# Substitutions in a nanobody against a DUF86 domain-containing protein

Target, a DUF86 domain-containing protein from the unclassified Parcubacteria group: MPLDKESIQERIGKLSQIIKLLDQYKGESEEDFLVDFTINSAAQFNLIIGIEIIVDIGSHILNELYQVRPKEYQEVITALGEQEIISKEFAVENSDMPKFRNFVIHQYEDVDMKQVHAYLQKAPNVFRKFAEYFMDLLEKQA

Starting nanobody (VHH): DVQLQESGGGLVQAGGSLRLSCAASGSLDDAVAVGWWRQAPGKEREFVARIFESGSIKLADSVKGRFTISIDSAENTLALQMNRLKPEDTAVYYCFAFYSKDYWGQGTQVTVSS

The site is helical, formed by target residues from Lys5 to Lys20 and from Phe127 to Glu139. It includes nonpolar side chains such as Ile12 and Met135, and the acidic Glu132, Asp136 and Glu139. Numbering is sequential along each chain and follows no antibody scheme. All structures and binding changes described here are computational predictions, not observations.

Each variant is built on, and compared with, the best design so far, called the incumbent. Substituted residues always belong to the nanobody.

## 1. Ser100 to Gly and Asp102 to Ser

Together, these CDR3 substitutions are computed to be favorable, and both are carried forward. Gly100 keeps serine's faint contact with target Gln9 and Glu10 and also grazes Gly13, while position 102 loses its hydrogen bond to target Gln9. These contacts do not explain the gain.

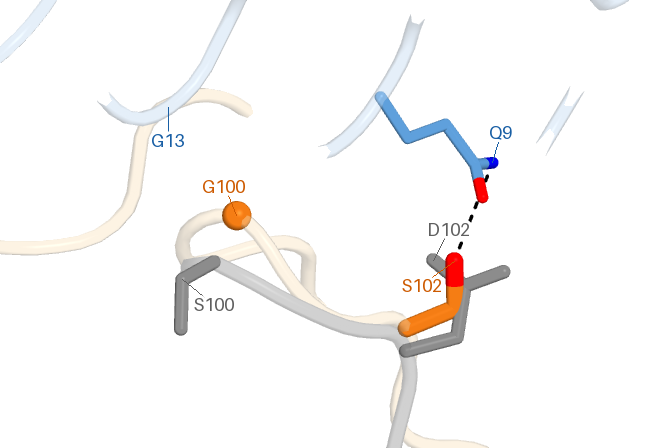
Ser100 to Gly and Asp102 to Ser near target Gln9 and Gly13, with old side chains gray, new ones orange and target residues blue. The close-ups each come from a single predicted structure, whose polar contacts are dashed; the description keeps to bonds found in a majority of the models.

## 2. Arg50 to Phe

This CDR2 substitution is predicted to destabilize the complex severely, so the incumbent stands. Arg50 forms salt bridges with target Glu132, Asp136 and Glu139. The variant cannot be placed reliably, but an uncharged ring presumably makes a poor partner for this acidic surface.

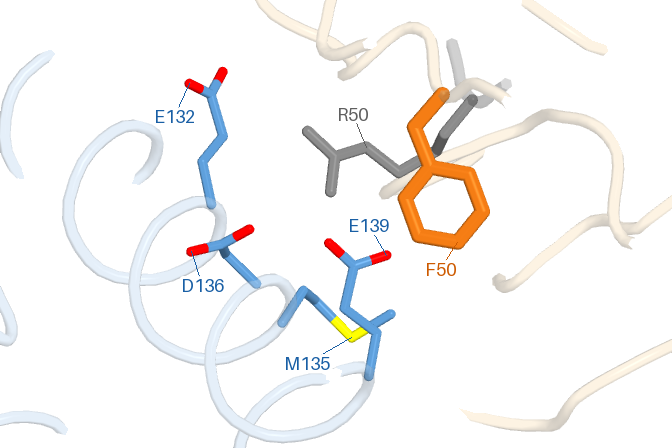
Arg50 to Phe, with target Glu132, Met135, Asp136 and Glu139.

## 3. Ser56 to Gly and Phe98 to Leu

The pair is predicted to be tolerated, with little net change, and is not adopted. In CDR2, position 56 gives up a hydrogen bond to target Glu132. In CDR3, Leu98 retains phenylalanine's packing against target Gln9 and Ile12 but loses Met135. Nanobody Arg50 gains packing against target Glu139, which may offset these losses.

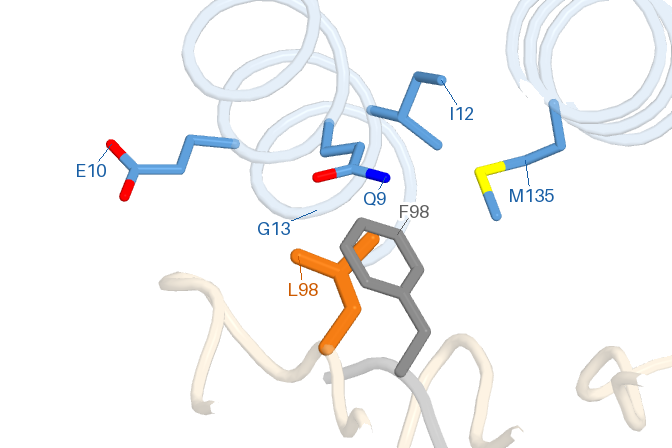
Phe98 to Leu, with target Gln9, Ile12 and Met135.

## 4. Phe98 to Tyr

Predicted affinity decreases sharply, and Phe98 stays. Its ring rests against target Gln9, Ile12 and Met135, whereas the tyrosine variant has no dependable bound structure. Tyrosine adds only a hydroxyl, which may be costly to bury among largely nonpolar neighbors.

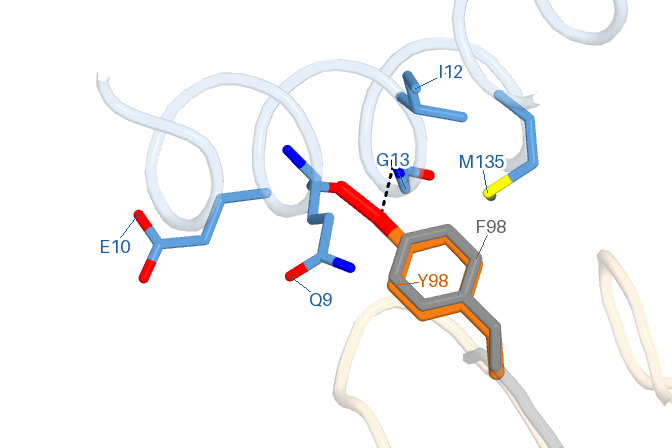
Phe98 to Tyr, with target Gln9, Ile12 and Met135.

## 5. Phe98 to Tyr and Gly100 to His

This variant greatly underperforms the incumbent in silico and is dropped. Its placement is uncertain, leaving unclear what replaces Phe98's packing or Gly100's light contact around target Gly13. Tyr98 alone already causes a large predicted loss, so histidine's share is unknown.

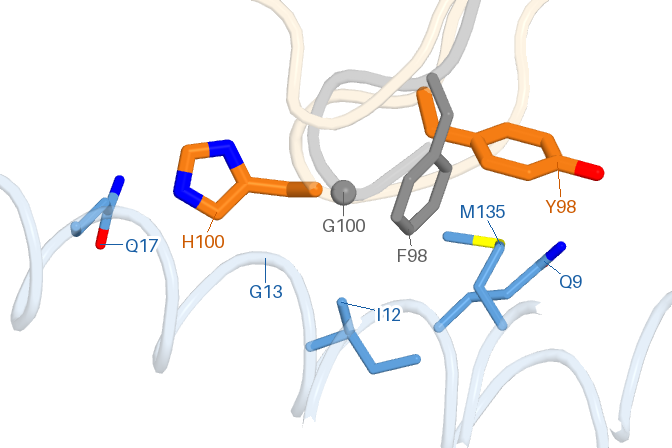
Phe98 to Tyr and Gly100 to His, with target Ile12, Gly13, Gln17 and Met135.

## 6. Glu53 to Leu and Gly100 to Ser

The combination is computed to be unfavorable, and neither substitution is kept. Leucine's side chain cannot reproduce the hydrogen bond from Glu53, in CDR2, to target Ser16, while Ser100 restores the starting residue. Without a trustworthy model of the complex or either substitution alone, the cause remains open.

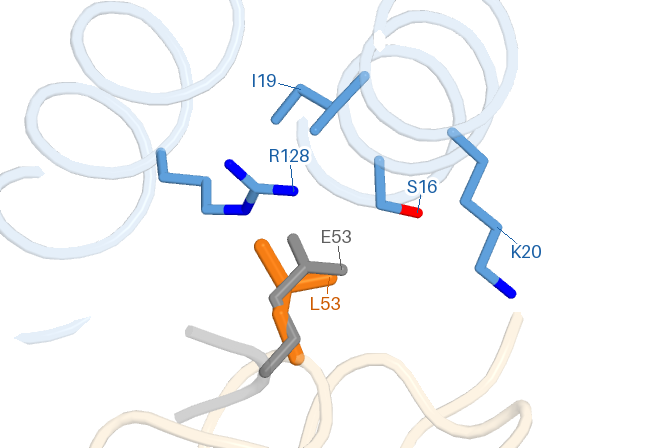
Glu53 to Leu, with target Ser16, Ile19, Lys20 and Arg128.

## 7. Gly100 to Ile

Isoleucine is predicted to be damaging, and glycine remains. Gly100 only brushes target Gln9, Glu10 and Gly13. A branched side chain might crowd that helix or restrict the loop, although the variant's geometry is too uncertain to tell.

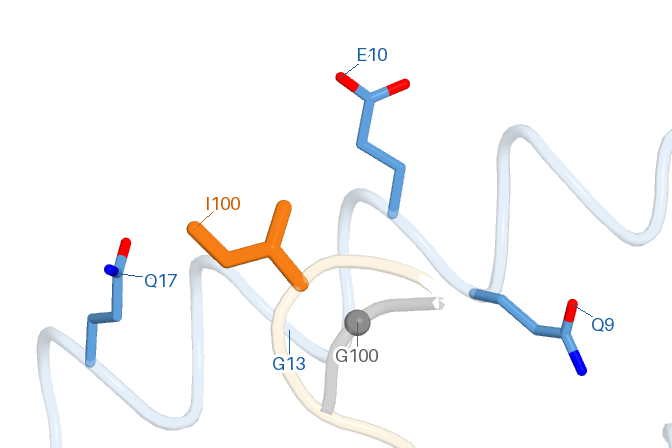
Gly100 to Ile, with target Gln9, Glu10, Gly13 and Gln17.

## 8. Glu53 to Trp

Predicted affinity increases, making this variant the incumbent. In place of glutamate's hydrogen bond to target Ser16, Trp53 lies against target Ser16, Ile19, Arg128, Ala131 and Glu132 and hydrogen-bonds to the Arg128 backbone. The broad indole probably helps by spanning both helices.

The nanobody also shifts. In CDR1, Asp30 trades a backbone hydrogen bond for a salt bridge with target Lys20, and Val32 meets target Ile12. Nanobody Phe52 gains packing against target Met135, while Phe47 leaves target Glu139 and Arg50 loses its salt bridge to target Glu132.

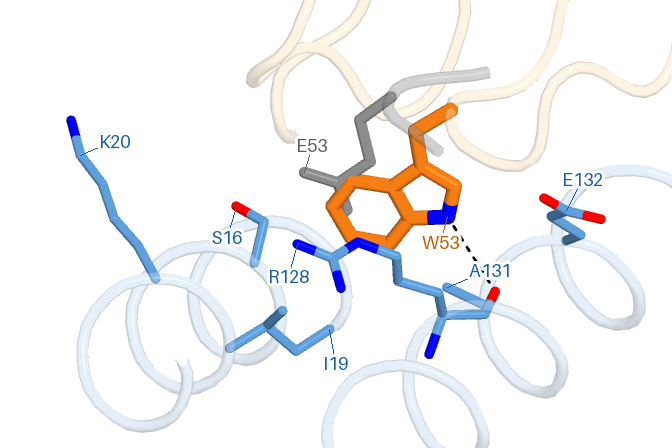
Glu53 to Trp, with target Ser16, Ile19, Arg128, Ala131 and Glu132.

## 9. Phe52 to Tyr and Ile57 to Thr

These CDR2 substitutions are predicted to stabilize the complex, and both are retained. Tyr52 preserves the ring's contacts with target Glu132, Met135 and Asp136, adding hydrogen bonds to the side chain and backbone of Asp136. Neither residue at 57 contacts the target consistently, so tyrosine is the likelier contributor, though this variant does not isolate it.

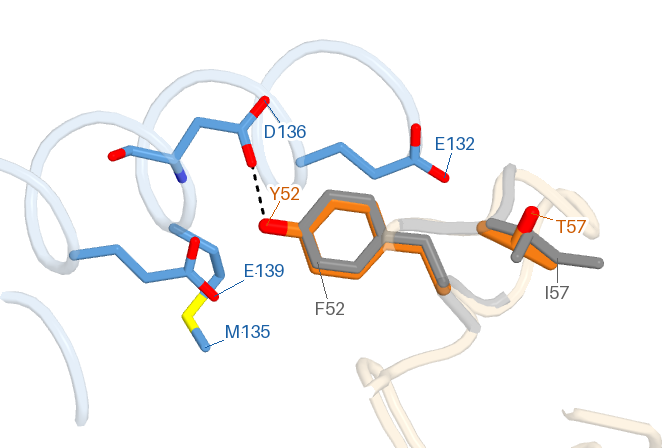
Phe52 to Tyr and Ile57 to Thr, with target Glu132, Met135 and Asp136.

## 10. Trp53 to Asp

Aspartate is computed to be highly unfavorable, so Trp53 stays. Asp53 forms a salt bridge with target Arg128 but loses the indole's packing and its hydrogen bond to the backbone. Nanobody Asp30 also loses its salt bridge to target Lys20, and Val32 its contact with target Ile12. The new charge pair, even with nanobody Trp37 and Phe47 now against target Glu139, apparently cannot compensate.

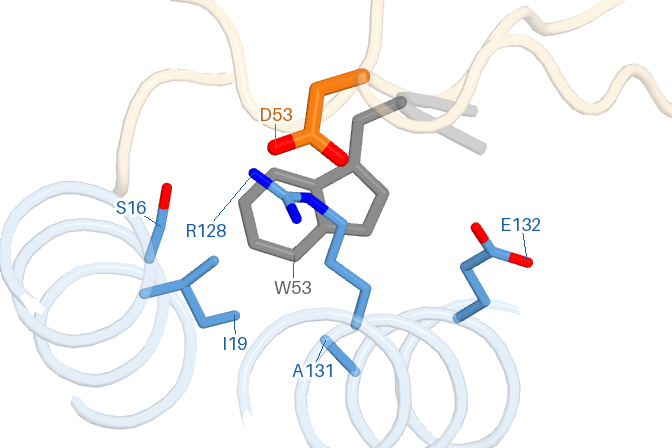
Trp53 to Asp, with target Ser16, Ile19, Arg128 and Glu132.

## 11. Phe98 to Trp

This variant outperforms the incumbent in silico and replaces it. Trp98 keeps target Ile12 and Met135 as partners and exchanges Gln9 for Leu138, suggesting that the larger ring covers the nonpolar patch better.

The nanobody repositions, so that its Asp30 hydrogen-bonds to target Ser16 and its Val32 reaches target Ala131 and Glu132. Asp30 stops packing against target Lys20, and nanobody Tyr52 loses its contacts with target Met135 and the Asp136 backbone.

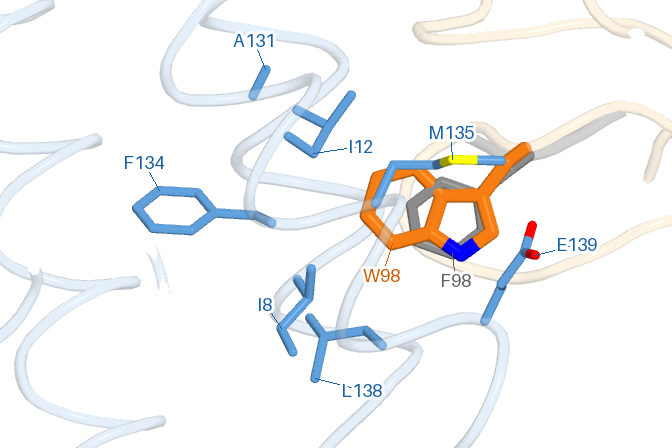
Phe98 to Trp near target Ile12, Met135 and Leu138, with the old nanobody superimposed on the new pose.

## 12. Trp98 to Phe and Tyr99 to Phe

Predicted affinity decreases with this CDR3 pair, and the incumbent is unchanged. Phe98 returns to target Gln9 at the expense of Leu138. Tyr99 packs against target Gln9, whereas Phe99 merely skims Gly13 and Ser16. As the nanobody moves, the Asp30 and Val32 contacts gained in variant 11 disappear. Undoing Trp98 plausibly contributes, but Phe99's effect cannot be separated.

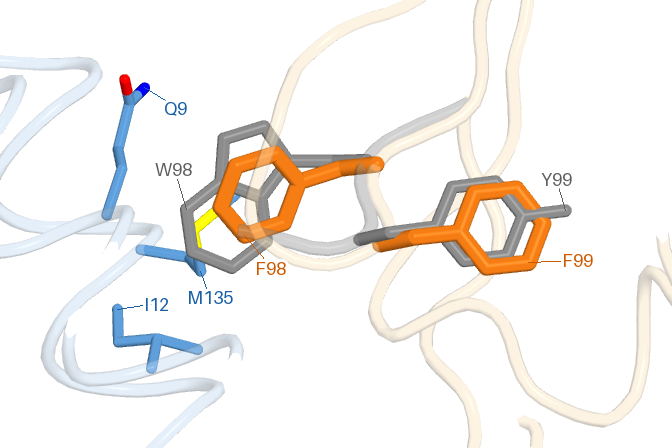
Trp98 to Phe and Tyr99 to Phe near target Gln9, Ile12 and Met135, with the old nanobody superimposed on the new pose.

## 13. Ser54 to Lys

This CDR2 substitution is predicted to be very damaging and is rejected. Ser54 hydrogen-bonds to target Glu132 through both backbone and side chain. No reliable arrangement emerges for lysine, which, despite its complementary charge, may be too long for such a close fit.

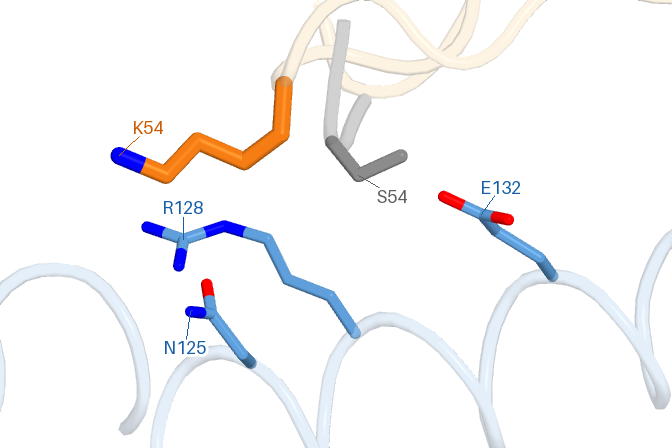
Ser54 to Lys, with target Asn125, Arg128 and Glu132.

## 14. Tyr52 to Phe

The reversion is predicted to destabilize the complex greatly, and Tyr52 is kept. Tyrosine rests against target Glu132 and Asp136 and hydrogen-bonds to the latter. Although the variant's structure is uncertain, only the hydroxyl is removed, which suggests that this bond matters in the incumbent.

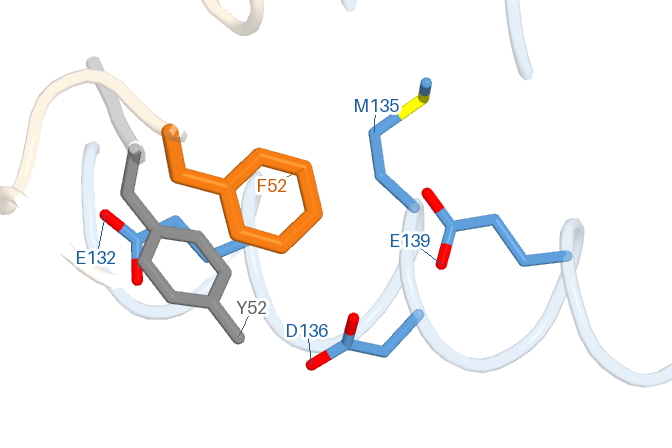
Tyr52 to Phe, with target Glu132, Met135 and Asp136.

## 15. Val32 to Phe

In silico, this CDR1 variant underperforms by a wide margin and is discarded. Val32 nestles among target Ile12, Ala131, Glu132 and Met135; phenylalanine exchanges the last two for Ser16, Ile19 and Arg128. The nanobody shifts, breaking Asp30's hydrogen bond to target Ser16. Its Trp53 loses target Leu15 and Ser16 while gaining contact with Asn125 and a backbone hydrogen bond to Glu132. The new ring probably competes with Trp53 for space.

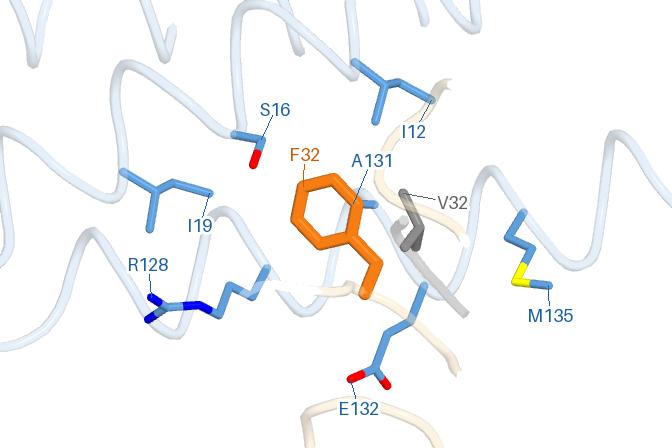
Val32 to Phe, with target Ile12, Ser16, Ile19, Arg128 and Ala131.

## The final design

Variant 11 is the overall best, with predicted affinity far above that of the starting nanobody. It carries Phe52 to Tyr, Glu53 to Trp, Ile57 to Thr, Phe98 to Trp, Ser100 to Gly and Asp102 to Ser, and its interface is modelled with confidence.

Final sequence: DVQLQESGGGLVQAGGSLRLSCAASGSLDDAVAVGWWRQAPGKEREFVARIYWSGSTKLADSVKGRFTISIDSAENTLALQMNRLKPEDTAVYYCFAWYGKSYWGQGTQVTVSS

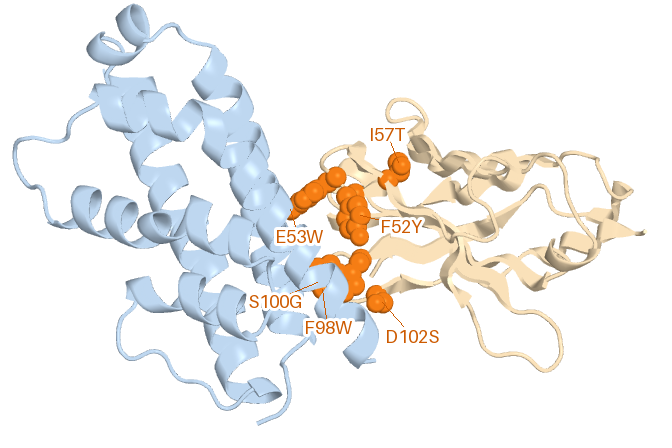
The final complex, with the target pale blue, the nanobody pale orange and side chains that differ from the start as orange spheres.

## What the target wants from a binder

The predictions favor tryptophan at nanobody positions 53 and 98, the first spanning target Ile19 and Arg128, the second covering target Ile12, Met135 and Leu138. Along the target's acidic surface, they favor a positive charge at 50 for Asp136 and Glu139, a tyrosine hydroxyl at 52 for Asp136, and a small hydrogen-bonding residue at 54 for Glu132. Compact residues are preferred at nanobody positions 32 (valine) and 100 (glycine). Nanobody Asp30, Tyr99, Lys101 and Tyr103 add modelled contacts, but none is varied alone.

The predictions argue against phenylalanine at 32, 50 or 52, aspartate at 53, lysine at 54, tyrosine at 98 and isoleucine at 100. Local surroundings appear decisive: the same hydroxyl is favored beside target Asp136 and disfavored beside target Ile12 and Met135.